Side-chain requirements for a nanobody directed at RRP46

The target is exosome complex component RRP46 from Polyphaga, possibly a single domain of it: MSKLKSSCKLGILSRPDGSVLFSQDETTVVAGVYGPVESKANKALVEKACVEAHFRPKSGLPGVKDRLNESIIRNVCEAAIATAMYPRTSVVVVIQEMQNNGQLISCALNAACLALLDSGIDMKCMFAAVTCFIHKDESLVFTPPINEDQVKAMFMFVFDSVEKSIIASHTDGSFSVEQYKDALSLCKEECANMFDFFKKSLTIK

The starting binder is a nanobody of 114 residues: QVQLVESGGGLVQAEGSLRLSCLVSGDDFDVYAKGWYRQAPGKQREFVARIKRNGKAKYADSVRGRFTISKDNSKKTLYLQMGSLQPEDTAVYYCRLGEAGGYWGQGTQVTVSS

Here is the predicted structure of the unmutated complex.
């Protein structure tokens, strides 16, 4: 069955250590990773790397939702980077929104993972984010409805590549326990496809 | 399953050179972070060099200009060319492939005598 359609171009920026132009369906972001580099004195952590994230909206200054996305990205990246290998350094992840078609946070997370991998930084695991929706007609799909009023529920899960365990999740709307279980199972199967996509995208020919 | 086998260590006089090799078995050589670390007696393991999949390298300040990391994708081998060796470079050198919690080799001893 048709899953999320993904495409990427790695190494598209010259200044970051890793970068990607990533699209998931019609949502597109650019991610860049800087570091590890020596931390500024007030941010240095003795035992590990300091992970920062910056999420830049398509236009204007970041709002409340952009700050939430930023926090989610930072937390997931911090969990996945082998931070103990890089004491007193900083790793900065920057995400620039290019086009948003309703799956922005999962697209941003997947782009961050690809950019981290492109940078060659040591990772505890890869991570993949998948979003799915329940429409008012009770159908469970990856594609967001054109009219937001038709969304009954939204589920976003982030899985690690090692244990396939949940690193992060966000749910919104109304759903039953059975609908949650169905969403989790669907997203868990799709994340395997995303991990395969990452490995294929990074393989040198 | 990934296995890492280091070789090329040994005893060398100060200002001498050594070349370390790390043979990586498994399919994921191209995908993951590749680097060298070292651990001197009584010290924590420290970063030495890292190479990106595009071939660009980064080095610890203590070895910049003296060490060169390289790779051969067809042989799935990571190299560390060490020149101008000093007694402070004495350590066990480890190859690392950063994937799924990371893989370390058993290490190869480098001893630099004065």

Residues are numbered sequentially along each chain, not by an antibody scheme. The site consists of helices, strands and loops of the target. It offers hydrophobic side chains at M85, M126, V162, L202 and I204, acidic groups at D17, D118 and D122, and exposed backbone at K124. The starting binder meets it with all three CDR loops and with framework residues Y37 and W104. All structures and binding effects described here come from computational prediction, not from laboratory measurement. Each mutant is compared with the baseline, the best design up to that point, which at first is the starting binder.

R96N+A100Y is predicted to destabilize the complex. In the binder's CDR3, R96 forms a salt bridge with target D122 and lies against target M85, while A100 touches target V162 and makes a backbone hydrogen bond with target K124. The mutant cannot be placed reliably on the target. Lost charge at 96 or added bulk at 100 could be responsible, and the paired edits cannot distinguish the two.

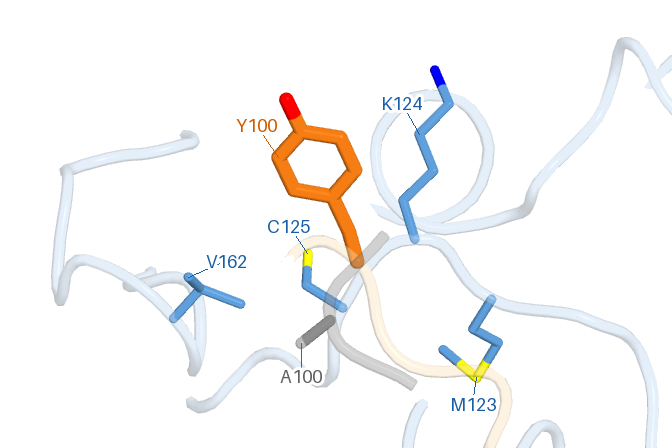
A100Y is shown near target M123, K124, C125 and V162, with the old side chain gray, the new one orange and target residues blue. The close-ups each come from a single predicted structure, whose polar contacts are dashed; the discussion ignores those that don't recur across predictions.

The D30Y mutant is predicted to bind more avidly than the baseline. The CDR1 aspartate only grazes target L202, T203 and I204, whereas tyrosine rests against target I204 and K205 and makes a backbone hydrogen bond with I204. A broad ring plausibly suits these aliphatic surfaces better than a short carboxylate. Binder Y37 also gains a hydrogen bond to target D122, although binder A100 and G101 lose theirs to target K124. D30Y enters the baseline.

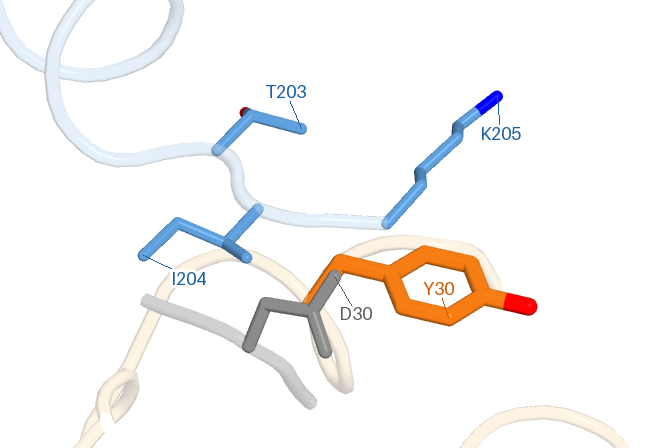
D30Y is shown with target T203, I204 and K205.

With Y30N+K58R, the binder is expected to engage the target less readily. In CDR2, arginine preserves the salt bridge that K58 makes with target D17, but asparagine at 30 keeps no lasting hold on the target. The binder settles differently, bringing its F47 against target Y86 and giving up contacts with target K199. Loss of the ring is a plausible cause, though neither edit is tested alone.

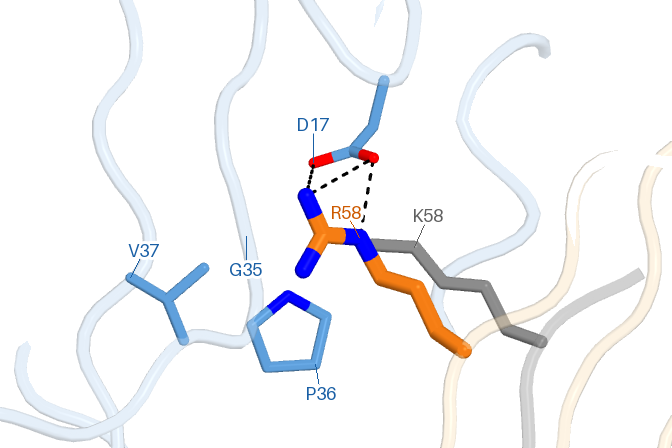
K58R is shown with target D17, G35, P36 and V37.

Y30V takes predicted binding far below the baseline. No dependable arrangement of the complex emerges to replace the one in which binder Y30 covers target I204 and K205. Hydrophobicity alone therefore seems insufficient here, perhaps because valine is short and branches close to the backbone.

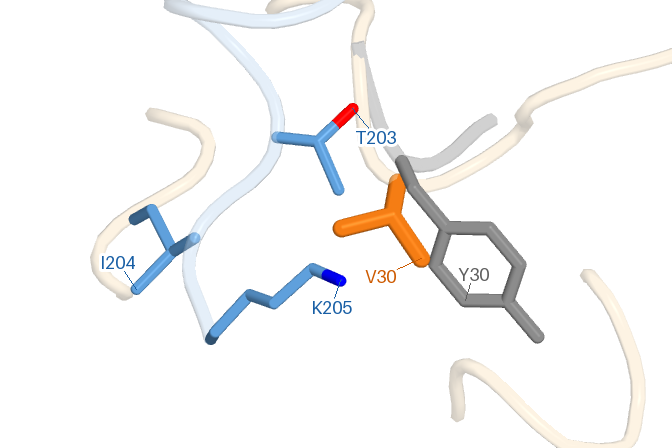
Y30V is shown beside target T203, I204 and K205.

After R53I, computed affinity stands well below that of the baseline. This CDR2 arginine pairs with target D118, donates a hydrogen bond to the backbone of target L202, and lies along target L202 and I204. With isoleucine the binding mode becomes uncertain. The position appears to need both a long aliphatic stem and a charged tip, and isoleucine supplies only a compact hydrophobic surface.

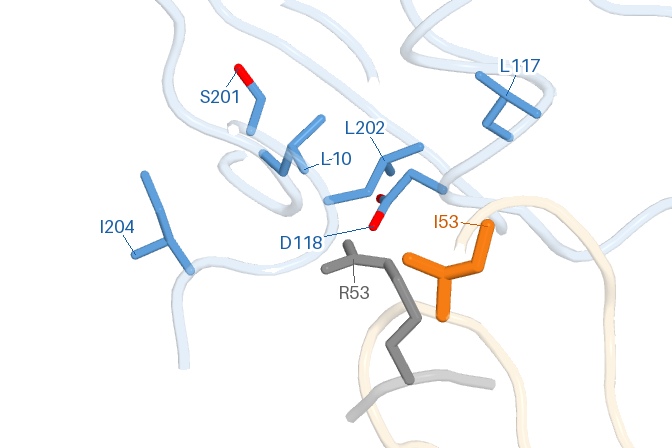
R53I is shown among target L10, L117, D118, S201, L202 and I204.

R96F is predicted to destabilize the complex severely. Phenylalanine cannot reproduce the salt bridge between binder R96 and target D122, and the mutant has no well-defined position on the target. An uncharged ring is presumably a poor neighbour for the carboxylate.

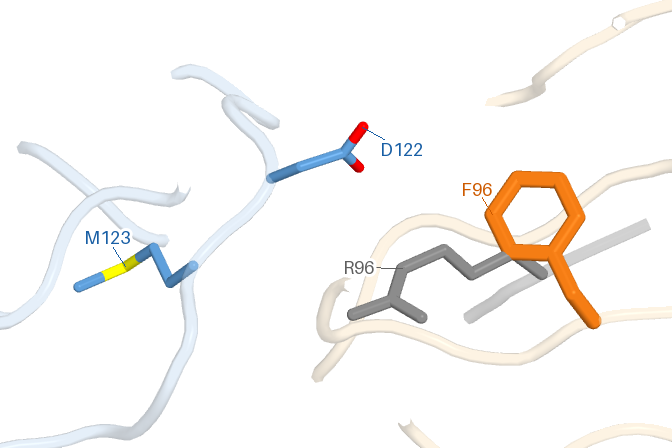
R96F is shown near target D122 and M123.

The A100G mutant is predicted to bind less avidly than the baseline. Binder A100 has no persistent contact at this stage, and glycine restores the backbone hydrogen bond with target K124. Elsewhere, however, binder Y30 loses its hydrogen bond with target I204, and binder E99 withdraws from target M126. Glycine may loosen CDR3, and a bond gained locally need not improve the interface as a whole.

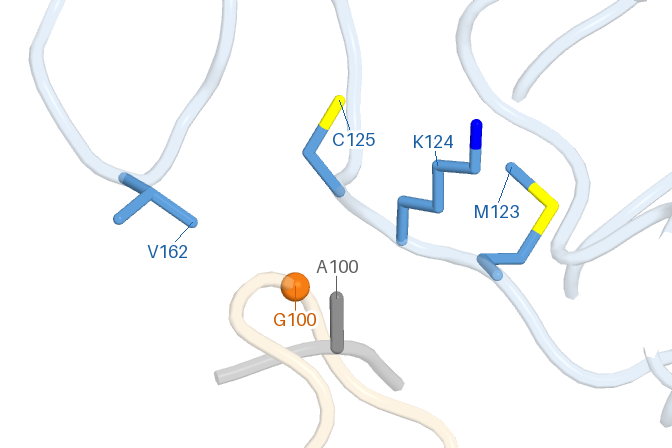
A100G is shown with target M123, K124, C125 and V162.

Carrying K52N, the binder is expected to attach less readily. The CDR2 lysine donates hydrogen bonds to the backbone of target D17 and D118 and touches target S119. Asparagine lies against target S119 and G120 but makes neither bond, probably because it lacks the reach. The backbone bond between binder Y30 and target I204 is also lost.

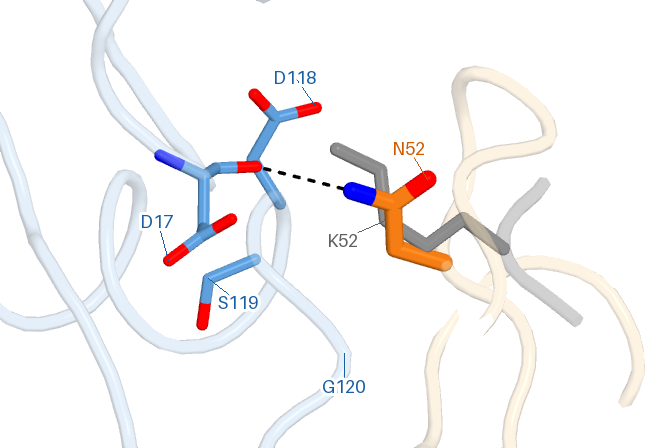
K52N is shown with target D17, D118, S119 and G120.

E99G raises predicted binding far above the baseline. The CDR3 glutamate is well connected, touching target L117 and M126 and hydrogen bonding to target S161 and the M126 backbone. Glycine instead makes a backbone hydrogen bond with target M123, while binder V31 gains contact with L117 and M126. A reasonable inference is that removing a charge from this hydrophobic patch lets CDR1 occupy it. The gain comes even though binder D28 loses its salt bridge with target K199 and binder Y30 its hydrogen bond with target I204. E99G is carried forward.

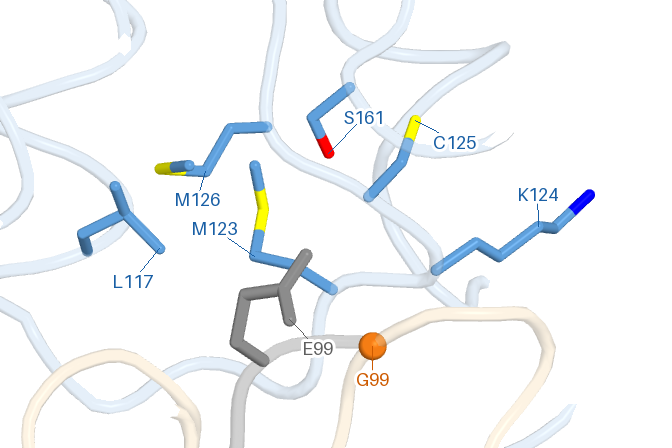
E99G is shown with target L117, M123, K124, C125, M126 and S161.

Following Y32K+R53L, computed affinity falls far short of the baseline. In the baseline's CDR1, Y32 now nestles against target L117, M123, C125 and M126, hydrogen bonding to the M126 backbone and to target S161, while binder R53 still pairs with target D118. The mutant yields no trustworthy model of the complex. Either a charge facing the hydrophobic patch or the missing salt bridge could account for this.

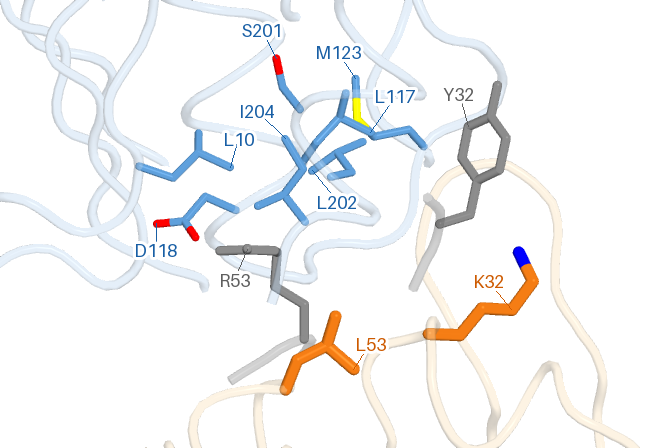
R53L and Y32K are shown with target L10, L117, D118, M123, S201, L202 and I204.

R96K+A100T is predicted to destabilize the complex markedly. Yet lysine keeps the salt bridge with target D122 and the contact with target M85, and threonine keeps the backbone bond with target K124. Binder A33 merely moves from target D122 to G120. The contacts do not explain so large a loss, and it cannot be assigned to either edit.

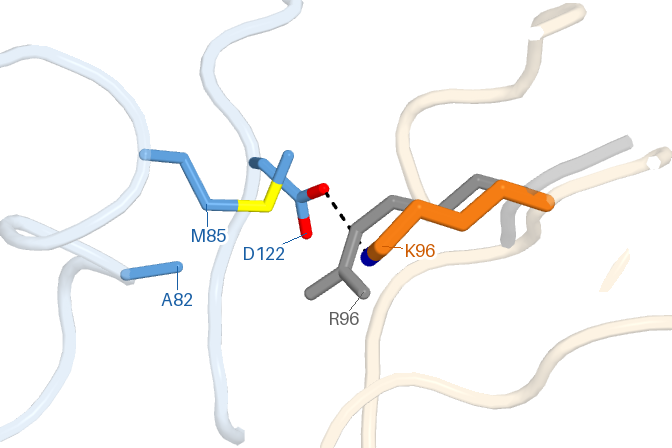
R96K is shown with target A82, M85 and D122.

The V31I+A100P mutant is expected to bind more avidly than the baseline. In CDR1, isoleucine touches the same target residues as valine, L117, M126 and K199, with a slightly larger hydrophobic surface. Proline trades the backbone bond with target K124 for contact with target V162. Fuller packing and a stiffer CDR3 are both plausible benefits, but their shares are unknown. Both edits join the baseline.

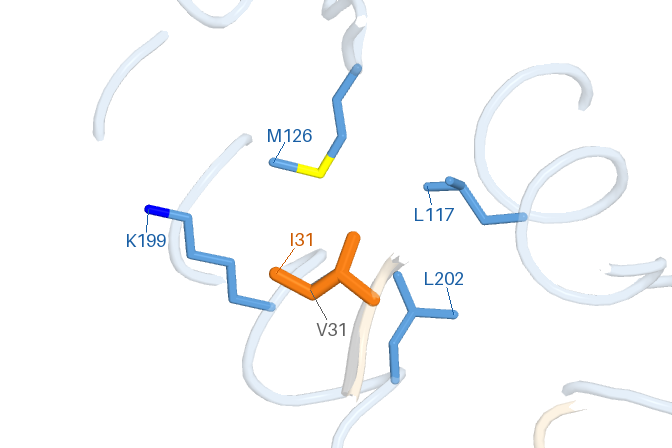
V31I is shown with target L117, M126, K199 and L202.

With R96L, the binder is expected to recognize the target less readily. Leucine only brushes target M85 and D122, where arginine provides a close contact and a salt bridge. Together with the phenylalanine result, this suggests that hydrophobicity cannot substitute for a long cationic side chain here.

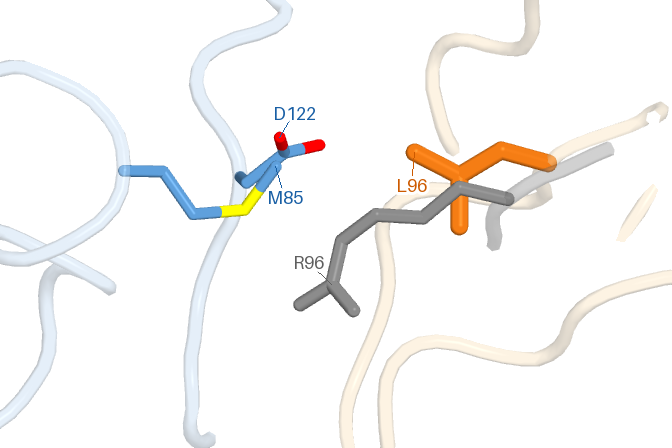
R96L is shown with target M85 and D122.

I31S+P100T brings predicted binding far below the baseline. Serine hardly reaches target L117, M126 and K199, and threonine gives up target V162 for a marginal contact with target K124. Binder R53 and N73 also lose their hold on target I204. Both edits put a hydroxyl group where a nonpolar side chain meets a nonpolar surface, so either may contribute.

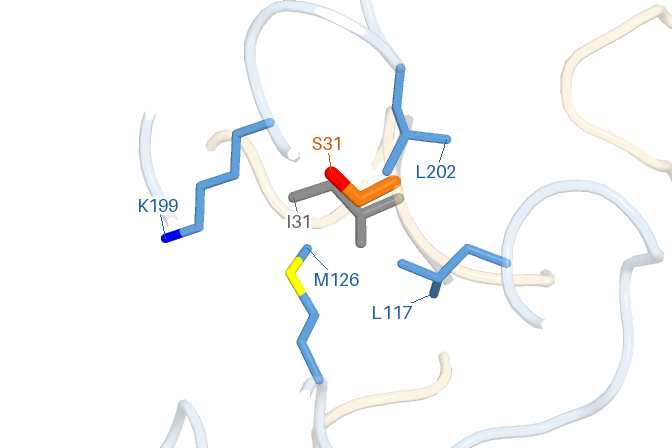
I31S is shown with target L117, M126, K199 and L202.

After Y32E, computed affinity lies well beneath that of the baseline. Tyrosine covers target L117, M123, C125 and M126, whereas glutamate ends up against target I204 in a repositioned complex. Binder I31 leaves L117 and M126 as well. The patch apparently disfavors a carboxylate, in keeping with the benefit of E99G, and this single edit suggests that Y32 helps to set the binder's orientation.

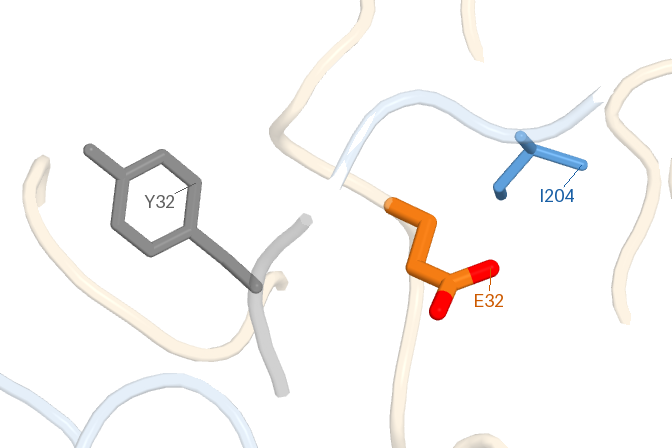
Y32E is shown near target I204, with the old binder superimposed on the new pose.

Y32V+R50L is predicted to destabilize the complex greatly. Valine makes no sustained contact in place of the ring, and in CDR2 leucine only skims target G120, where R50 rests against target P36. The binder reorients, its I31 again leaves the hydrophobic patch, and its D61 comes near the like charge of target E38. Valine may be too small to anchor CDR1, although R50L could share the responsibility.

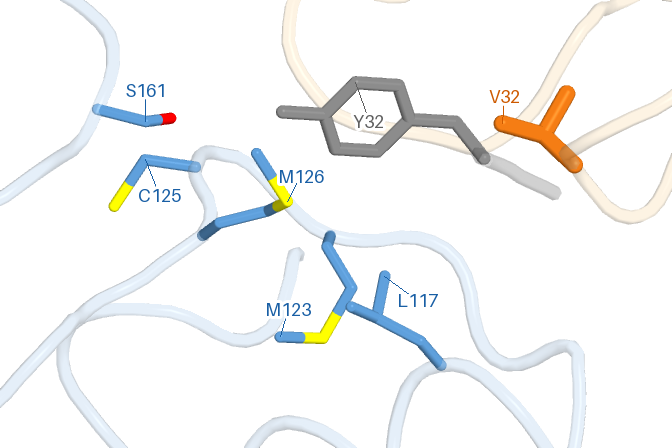
Y32V is shown with target L117, M123, C125, M126 and S161.

The Y30G+Y32M mutant is predicted to bind much less avidly than the baseline. Binder Y30 spans target T203, I204 and K205, and binder Y32 occupies the patch around target M126, but neither replacement stays in contact with the target. The binder is displaced, and its I31 moves from target L117 and M126 to L202. Removing both rings probably deprives CDR1 of most of its grip, though the effects cannot be separated.

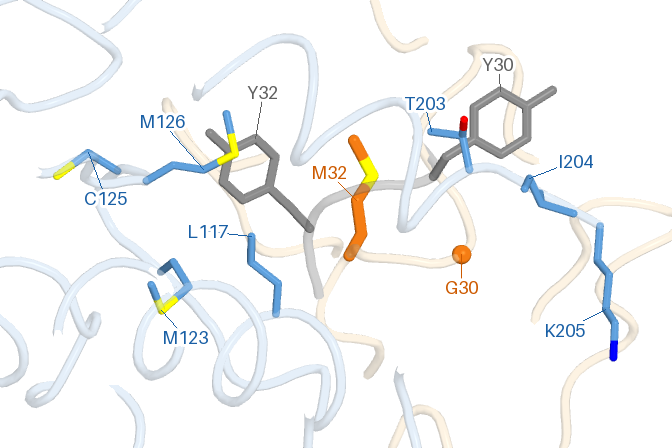
Y32M and Y30G are shown with target L117, M123, C125, M126, T203, I204 and K205.

Carrying Y30L, the binder is expected to bind about as before. Leucine retains target T203 but not I204 or K205, while binder I31 loses target L117 and M126 and binder R53 loses I204. The contacts do not explain why these losses cost so little. Leucine may be long enough to serve where valine, on an earlier baseline, is not. The baseline keeps its tyrosine.

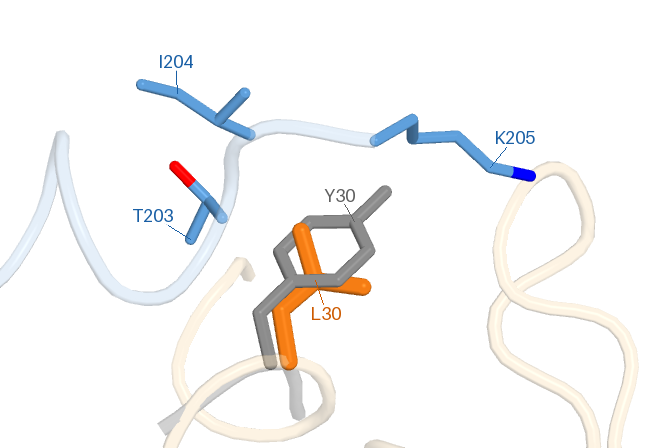
Y30L is shown with target T203, I204 and K205.

The best design overall is D30Y+V31I+E99G+A100P, which has a confidently modelled interface and is predicted to bind far better than the starting nanobody. Its sequence is: QVQLVESGGGLVQAEGSLRLSCLVSGDDFYIYAKGWYRQAPGKQREFVARIKRNGKAKYADSVRGRFTISKDNSKKTLYLQMGSLQPEDTAVYYCRLGGPGGYWGQGTQVTVSS

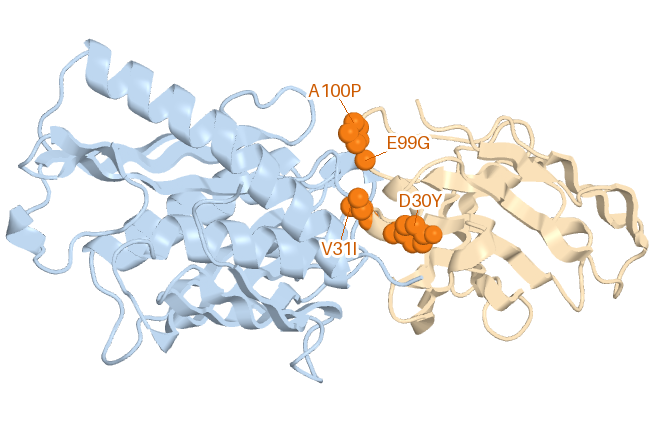
The final complex is shown with the target pale blue, the binder pale orange and the side chains that differ from the start as orange spheres.

The predictions favor a binder that covers the target's hydrophobic patch at L117, M123, C125 and M126 with tyrosine at 32 and an aliphatic residue such as isoleucine at 31. Glycine at binder position 99 appears to leave room for them while bonding to the M123 backbone. Along target T203 to K205, binder position 30 does well with tyrosine and tolerates leucine. Proline at binder position 100 suits target V162, although its benefit is seen only together with V31I.

Around this core, the predictions favor long cationic side chains on the binder: R53 for target D118, R96 for target D122 and M85, and K52 for the target backbone at D17. They disfavor glutamate at binder positions 32 and 99, aspartate or valine at 30, asparagine at 52, glycine at 100, and hydrophobic replacements for R53 or R96. Throughout, the models seem to reward nonpolar cover of the central patch, with positive charges reaching the acidic residues around it.